Client: The target is a bacterial MoaD/ThiS family protein, with this sequence: MTALNTSNQPTINLNLYATLSTYRPRNPSHYPIQSGMTLGELVEQLLIPSSTAVTVFVNGKTVAMDSQLRGNEEVKIFPLMGGG

The starting minibinder is: SAASDSELKRMLFMLLEIAEEVVEEEAPEERRRAFRRAVREIKREIRSRRVSEELLRRLRRLGRRYLGDFVKEFAENWLDRIERLLREAARRNQ

Predicted complex (target, then binder):
Amino acid sequence: MTALNTSNQPTINLNLYATLSTYRPRNPSHYPIQSGMTLGELVEQLLIPSSTAVTVFVNGKTVAMDSQLRGNEEVKIFPLMGGG
Amino acid sequence: SAASDSELKRMLFMLLEIAEEVVEEEAPEERRRAFRRAVREIKREIRSRRVSEELLRRLRRLGRRYLGDFVKEFAENWLDRIERLLREAARRNQ
Repeated sequence: MTALNTSNQPTINLNLYATLSTYRPRNPSHYPIQSGMTLGELVEQLLIPSSTAVTVFVNGKTVAMDSQLRGNEEVKIFPLMGGG
Repeated sequence: SAASDSELKRMLFMLLEIAEEVVEEEAPEERRRAFRRAVREIKREIRSRRVSEELLRRLRRLGRRYLGDFVKEFAENWLDRIERLLREAARRNQ
């Protein structure tokens, strides 16, 4: 555990799909976050426009945008189509 | 507003792209290979026929066979939306 904590910054396994792949950051499989960061804050940090509708799964479950990350989650972000 | 057949096909192709990406990341090799073959065949059918409720039922069965629970739920929601749009288009042509 010490080696995993030497950065003092938790990471997540981040996957962006289809048209959202344009926003893929460097090192998405170990993407750094701050503990307690919300999914809404994550989406903003990735520079995904606020007008872009998305669906977010965390560890296989759909979650609300105000849900918090703690590190080591698997995060999948999908576009929503049809805008309506 | 009703979507055209080509718009419905674009939605189906995007869904298949997402599903392929997930299966390539998460499934064992034999399932990845089988899924790629199935997707290739269904893409040929999508290109050659109009979107129909029968085609959507086949895609639901494909998803149930190859996709894990969370991406399956995403795919079912997409197919529900496409089915709604398909039915709306059918009403306009009556």

Consultant: All structures and binding effects discussed here are computed predictions rather than measurements.

Client: The first trial makes the replacements E25Y and E26W in the binder's helix 1, and W78I in helix 4. What happens?

Consultant: The modelled interface deteriorates. Two acidic side chains become aromatic and a tryptophan shrinks, but neither the start nor the variant has a reliable placement on the target, so contacts cannot explain the loss.

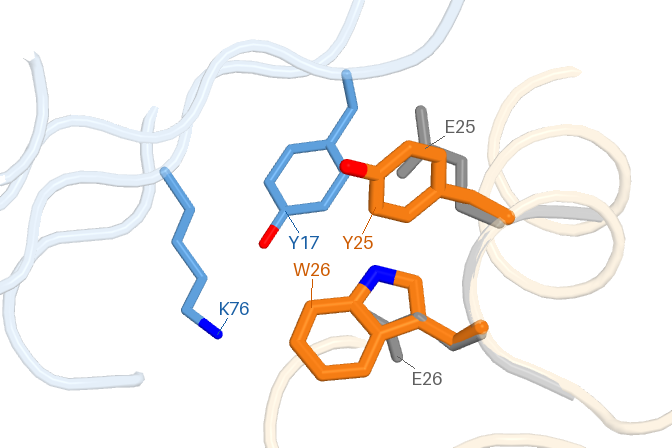
E25Y and E26W near target Y17 and K76, with the old binder laid onto the new pose; old side chains are gray, new ones orange and target residues blue. Only one of the repeated predictions is pictured each time, with dashes for its possible hydrogen bonds; only those that persist from model to model count as bonds in the text.

Client: Back on the starting design, what about V22L in helix 1 with F74G in helix 4?

Consultant: That is a predicted loss, with the binding position still uncertain. Glycine removes an aromatic ring and tends to loosen a helix, which may contribute. The start remains the best design so far.

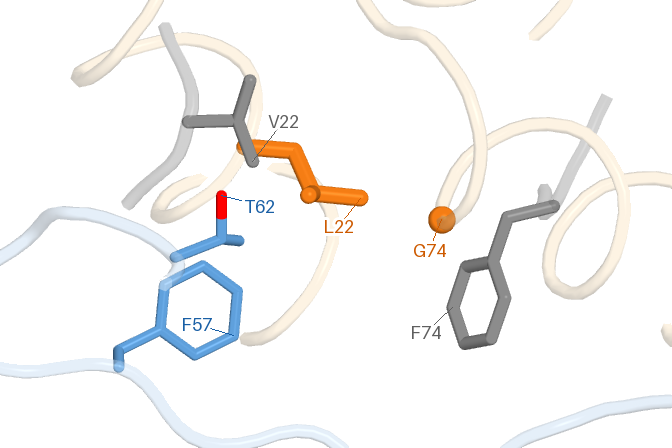
F74G and V22L near target F57 and T62, with the old binder laid onto the new pose.

Client: And F70D with F74Y, both in helix 4?

Consultant: The modelled interface improves, and both replacements carry forward. A definite pose now emerges. Binder D70 lies against target F57, G60 and K76, forming a salt bridge with the lysine. Binder Y74 meets target F57 and F78 and hydrogen-bonds to the backbone of P79. Tyrosine keeps the ring while adding a hydroxyl, and aspartate complements a positive charge, though their separate effects are unknown.

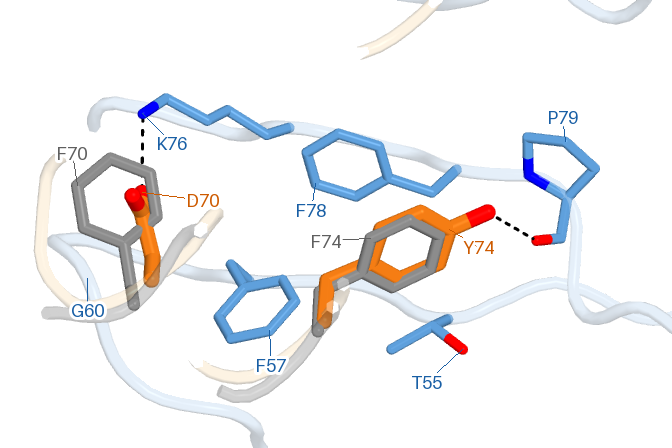
F74Y and F70D with target T55, F57, G60, K76, F78 and P79.

Client: How does that design take E26P, E73D and Y74L?

Consultant: It suffers a predicted loss, and the pose becomes unreliable. Binder E26 has a salt bridge to target K76, which proline cannot make, and proline also disrupts helices. Leucine lacks the ring and hydroxyl that binder Y74 offers the target. Binder E73 only grazes target F57 and T62, so I suspect the other replacements more.

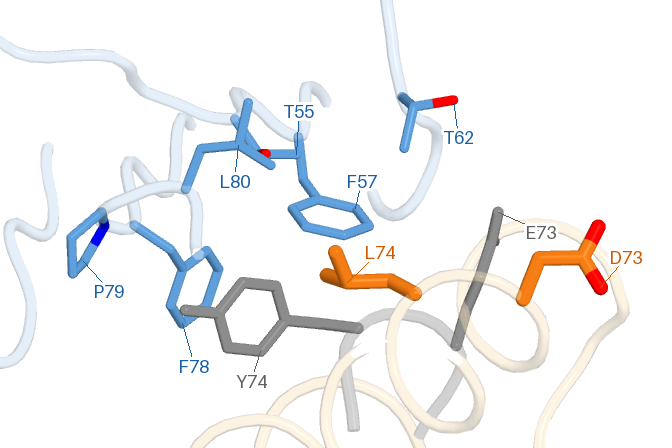
Y74L and E73D with target T55, F57, T62, F78, P79 and L80.

Client: What comes of E21F, E25L and R81W?

Consultant: The modelled interface deteriorates sharply, leaving no dependable pose. In the best design so far, binder E21 rests against target Y17 and hydrogen-bonds to the backbone of A18, while binder E25 hydrogen-bonds to that same tyrosine. Hydrophobic side chains cannot supply those bonds, a likely cause. Binder R81 merely brushes target M81 and G82, though tryptophan there could also be costly.

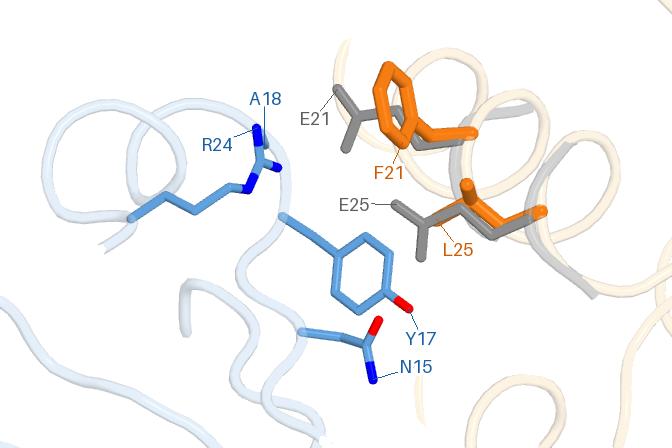
E21F and E25L near target N15, Y17, A18 and R24, with the variant laid onto the earlier design's pose.

Client: Next are M11Q and E17Q in helix 1, with W78V.

Consultant: These bring a predicted gain and are kept. Binder positions 11 and 17 previously have no stable contact; now Q11 lightly touches target M81 and G82, and Q17 sits against target A18. Binder V78 retains the tryptophan's contact with target M81. Elsewhere, binder L15 and Y74 reach that methionine, and binder I18 reaches target Y17. Less bulk at 78 may let the helices settle closer, but no replacement is isolated.

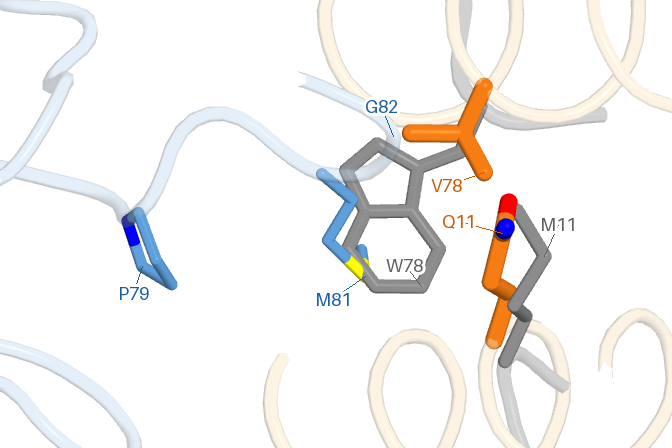
W78V and M11Q with target P79, M81 and G82.

Client: What if Q17N and Y74H follow?

Consultant: The predicted loss is large, and the binder's placement becomes uncertain. Asparagine is shorter than binder Q17 and may fall short of target A18. Histidine, smaller and more polar than tyrosine, probably cannot both cover target F57, F78 and M81 and reach the backbone of P79. Either change could be responsible.

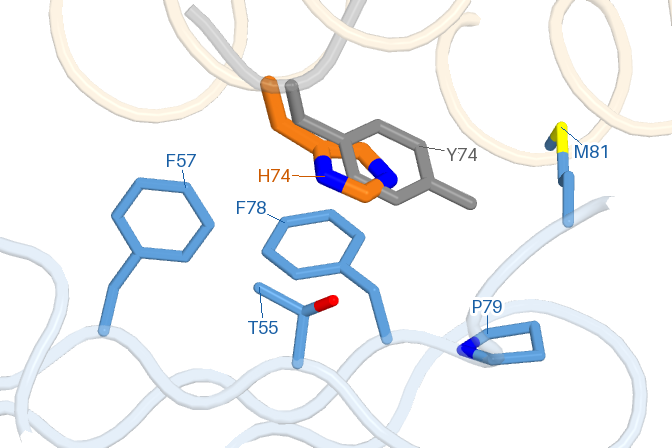
Y74H with target T55, F57, F78, P79 and M81.

Client: How about N77M alone, in helix 4?

Consultant: The modelled interface improves, so M77 joins the best design so far. The asparagine has no lasting target contact, whereas methionine just reaches target T55, and binder Y74 now meets that threonine too. The gain belongs to this replacement. A longer nonpolar side chain plausibly extends the contact patch, and methionine also favors helices more than asparagine does.

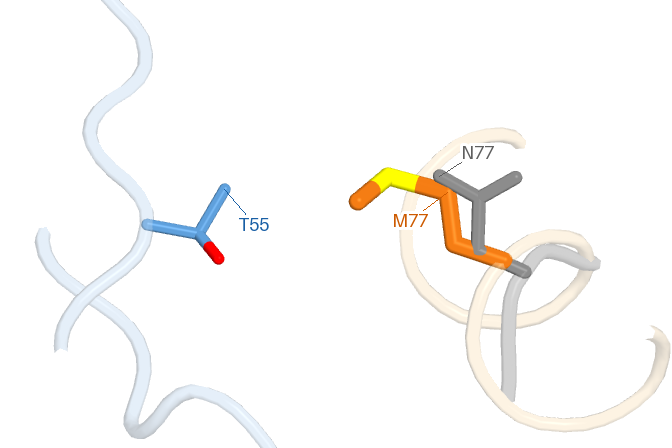
N77M with target T55.

Client: Then I18L in helix 1 with V71G in helix 4?

Consultant: Here the modelled interface deteriorates greatly, and no trustworthy pose remains. Binder I18 nestles among target Y17, A18, F78 and P79, and binder V71 also leans on target F78. Leucine branches differently and may fit poorly, while glycine gives up the valine's contact and may weaken the helix.

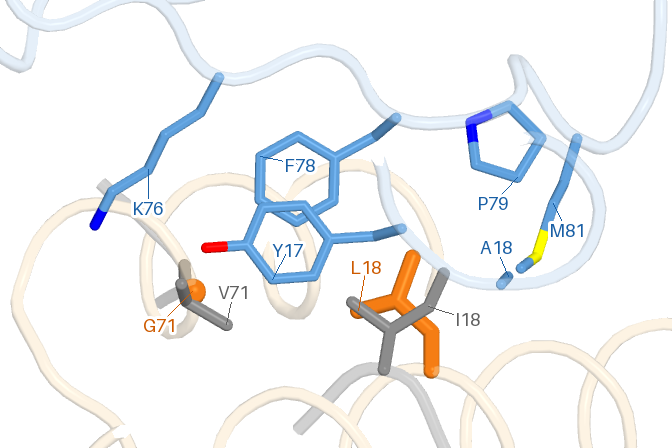
I18L and V71G with target Y17, A18, K76, F78, P79 and M81.

Client: What do M14V, E73V and R81Q do together?

Consultant: They give a predicted loss. Binder V14 still contacts target M81, and binder V73 still contacts target F57. Binder Q81 gains contact and a backbone hydrogen bond with target G82, which the arginine only skims. Binder D70, however, now lies near the similarly charged target E74. That repulsion may contribute, but the contacts offer no clear explanation.

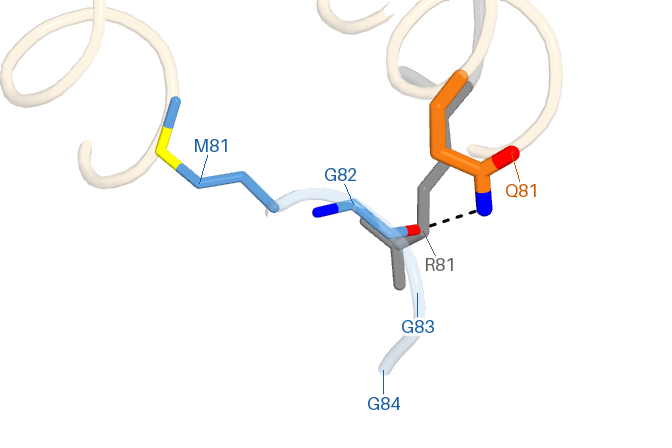
R81Q with target M81, G82, G83 and G84.

Client: And V78Y by itself?

Consultant: A large predicted loss follows. Like the valine, binder Y78 touches target M81, and binder I82 gains contact there. But binder M14 loses that methionine, and binder E21 no longer rests against target Y17. I infer that the bulky ring shifts helix 1 from its seat, consistent with tryptophan giving way to valine in an earlier gain.

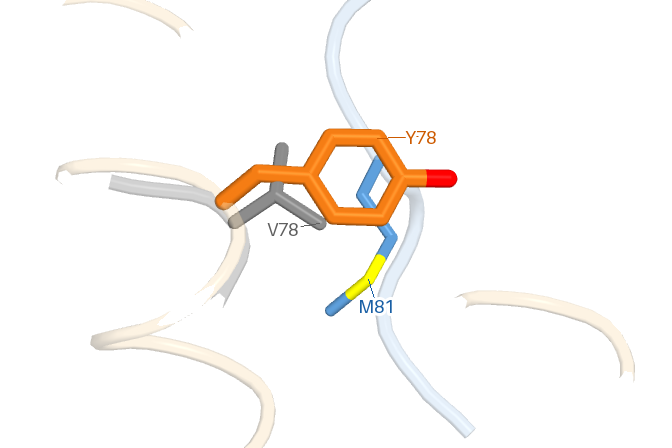
V78Y with target M81.

Client: What is the result of Q11W with I18Y?

Consultant: The modelled interface deteriorates severely, and the pose is no longer credible. Binder Q11 otherwise sits against target M81, and binder I18 is already surrounded by target Y17, A18, F78 and P79. Crowding by the larger rings is a reasonable guess, particularly at 18.

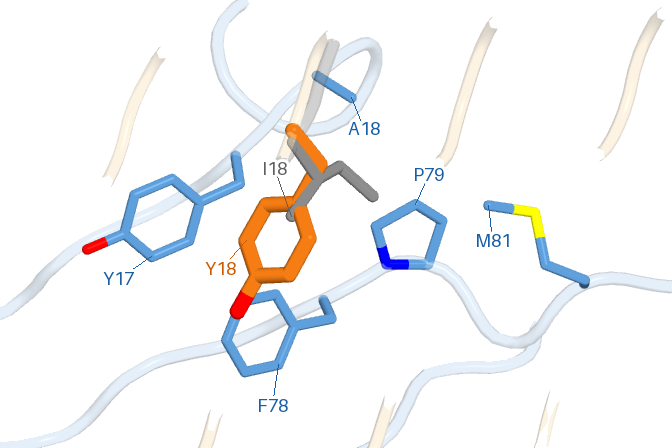
I18Y near target Y17, A18, F78, P79 and M81, with the variant laid onto the earlier design's pose.

Client: Suppose M14V and R81Q are combined with E26T?

Consultant: The outcome is a predicted loss. Binder V14 keeps the contact with target M81, and binder Q81 again hydrogen-bonds to the backbone of target G82. Threonine at 26 escapes the nearby negative charge of target E74 but surrenders the salt bridge to K76, and binder E21 loses its close fit against target Y17. The missing bridge may matter, although M14V and R81Q also appear in an earlier loss.

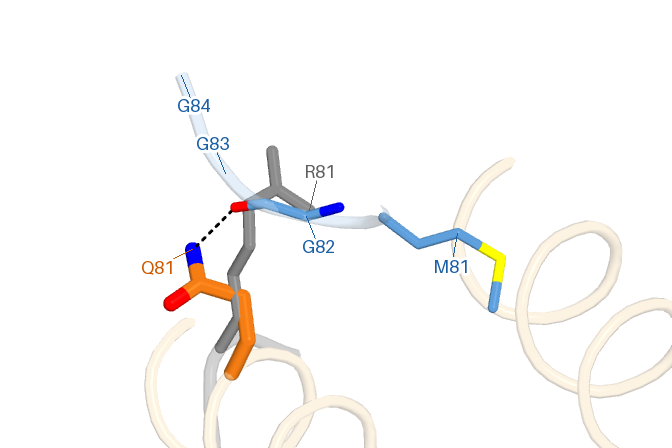
R81Q with target M81, G82, G83 and G84.

Client: What about S1H in the binder's opening loop, plus L15F and E25K?

Consultant: That combination brings a large predicted loss. Position 1 has no consistent target contact either way, and binder F15 only brushes target M81, as leucine does. The charge reversal at 25 trades a hydrogen bond to target Y17 for one to N15, while binder Y74 loses target T55. Giving up the bond to Y17 is the likeliest cause, though unproven.

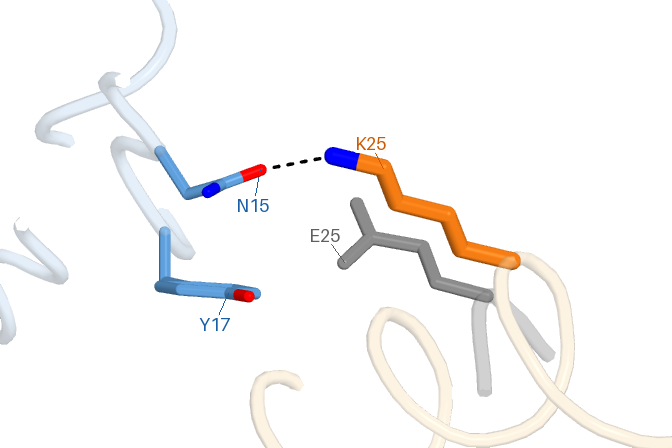
E25K with target N15 and Y17.

Client: How do S6A, M14V and I18A, all in helix 1, fare?

Consultant: The modelled interface improves greatly, and they are all carried forward. Binder position 6 has no stable target contact before or after. Binder V14 moves from target M81 to T19, and binder A18 retains only target F78 among the isoleucine's partners. Binder V22 gains target F78, while binder Y74 loses target T55 and binder V78 loses target M81. Smaller side chains may allow helix 1 to seat better. Since M14V also features in losses, I18A is an attractive explanation, but it is never tested alone.

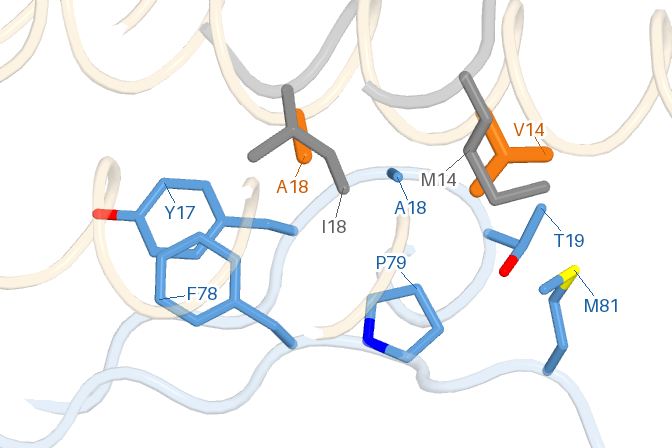
I18A and M14V with target Y17, A18, T19, F78, P79 and M81.

Client: From there, what about Q11M, V71A and R81Q?

Consultant: The modelled interface is essentially unchanged, so the best design so far stands. Binder M11 contacts target M81 just as glutamine does, and binder A71 touches target F78 more lightly than valine. Binder R81 in this design hydrogen-bonds to the backbone of target G82, whereas Q81 only skims M81, G82 and G83. These positions seem tolerant, unless the effects cancel.

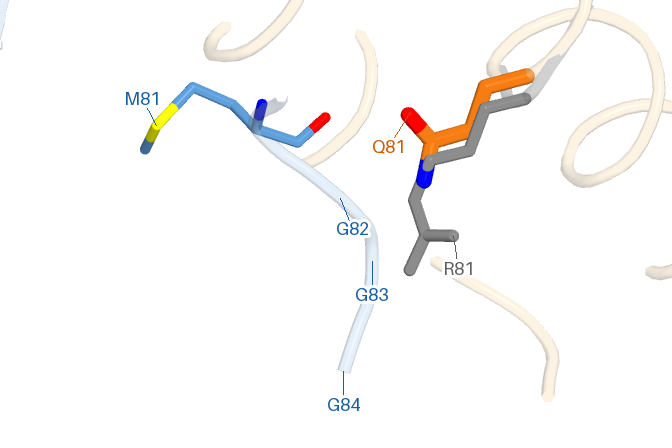
R81Q with target M81, G82, G83 and G84.

Client: And E73V with R81Q?

Consultant: There is no clear predicted gain or loss, and neither is kept. Binder V73 lies against target F57 as glutamate does, suggesting the charge is dispensable. Binder Q81 again gives up the hydrogen bond to target G82, at little apparent cost.

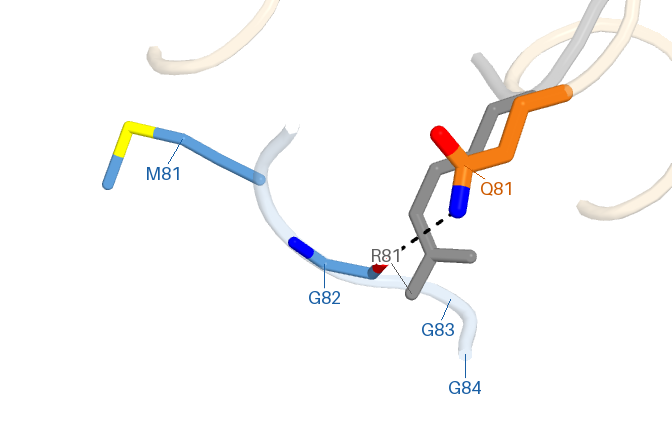
R81Q with target M81, G82, G83 and G84.

Client: Which design is best overall?

Consultant: The one carrying S6A, M11Q, M14V, E17Q, I18A, F70D, F74Y, N77M and W78V, with a confidently modelled interface and a large predicted gain over the start: SAASDAELKRQLFVLLQAAEEVVEEEAPEERRRAFRRAVREIKREIRSRRVSEELLRRLRRLGRRYLGDDVKEYAEMVLDRIERLLREAARRNQ

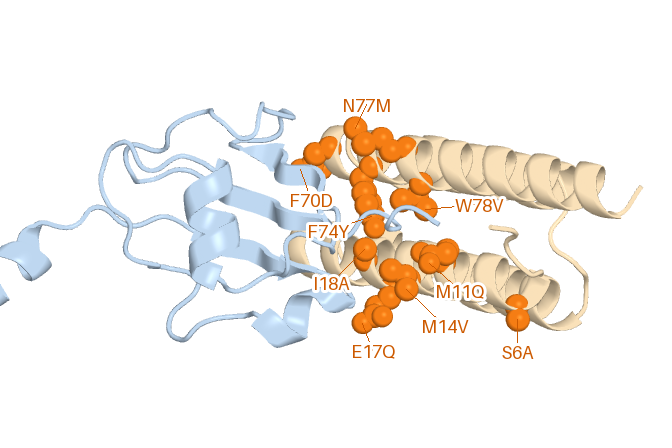
The whole final complex, with the target pale blue, the binder pale orange and side chains that differ from the start as orange spheres.

Client: What does this target want from a binder?

Consultant: The predictions favor helices 1 and 4 covering the target's aromatic Y17, F57 and F78, supported by polar contacts. On helix 4, they favor tyrosine at 74, combining ring contacts with a hydrogen bond to the backbone of target P79; aspartate at 70, paired with target K76; and methionine at 77, against target T55. On helix 1, they favor glutamates at 21, 25 and 26, engaging the backbone of target A18, Y17 and K76 respectively, with glutamine at 17 against target A18.

Compact nonpolar side chains appear to suit the rest: alanine at binder 18 and valines at 22 and 71 around target F78, valine at 14 beside target T19, and valine at 78. Binder positions 11, 73 and 81 look more flexible, although tryptophan at 11 or 81 appears only in losses.

The predictions argue against bulky rings at 18 or 78, glycine at 71 or 74, replacing Y74, and removing the acidic groups at 21, 25 and 26. Only N77M and V78Y are tested alone, so the other preferences are inferred from combinations.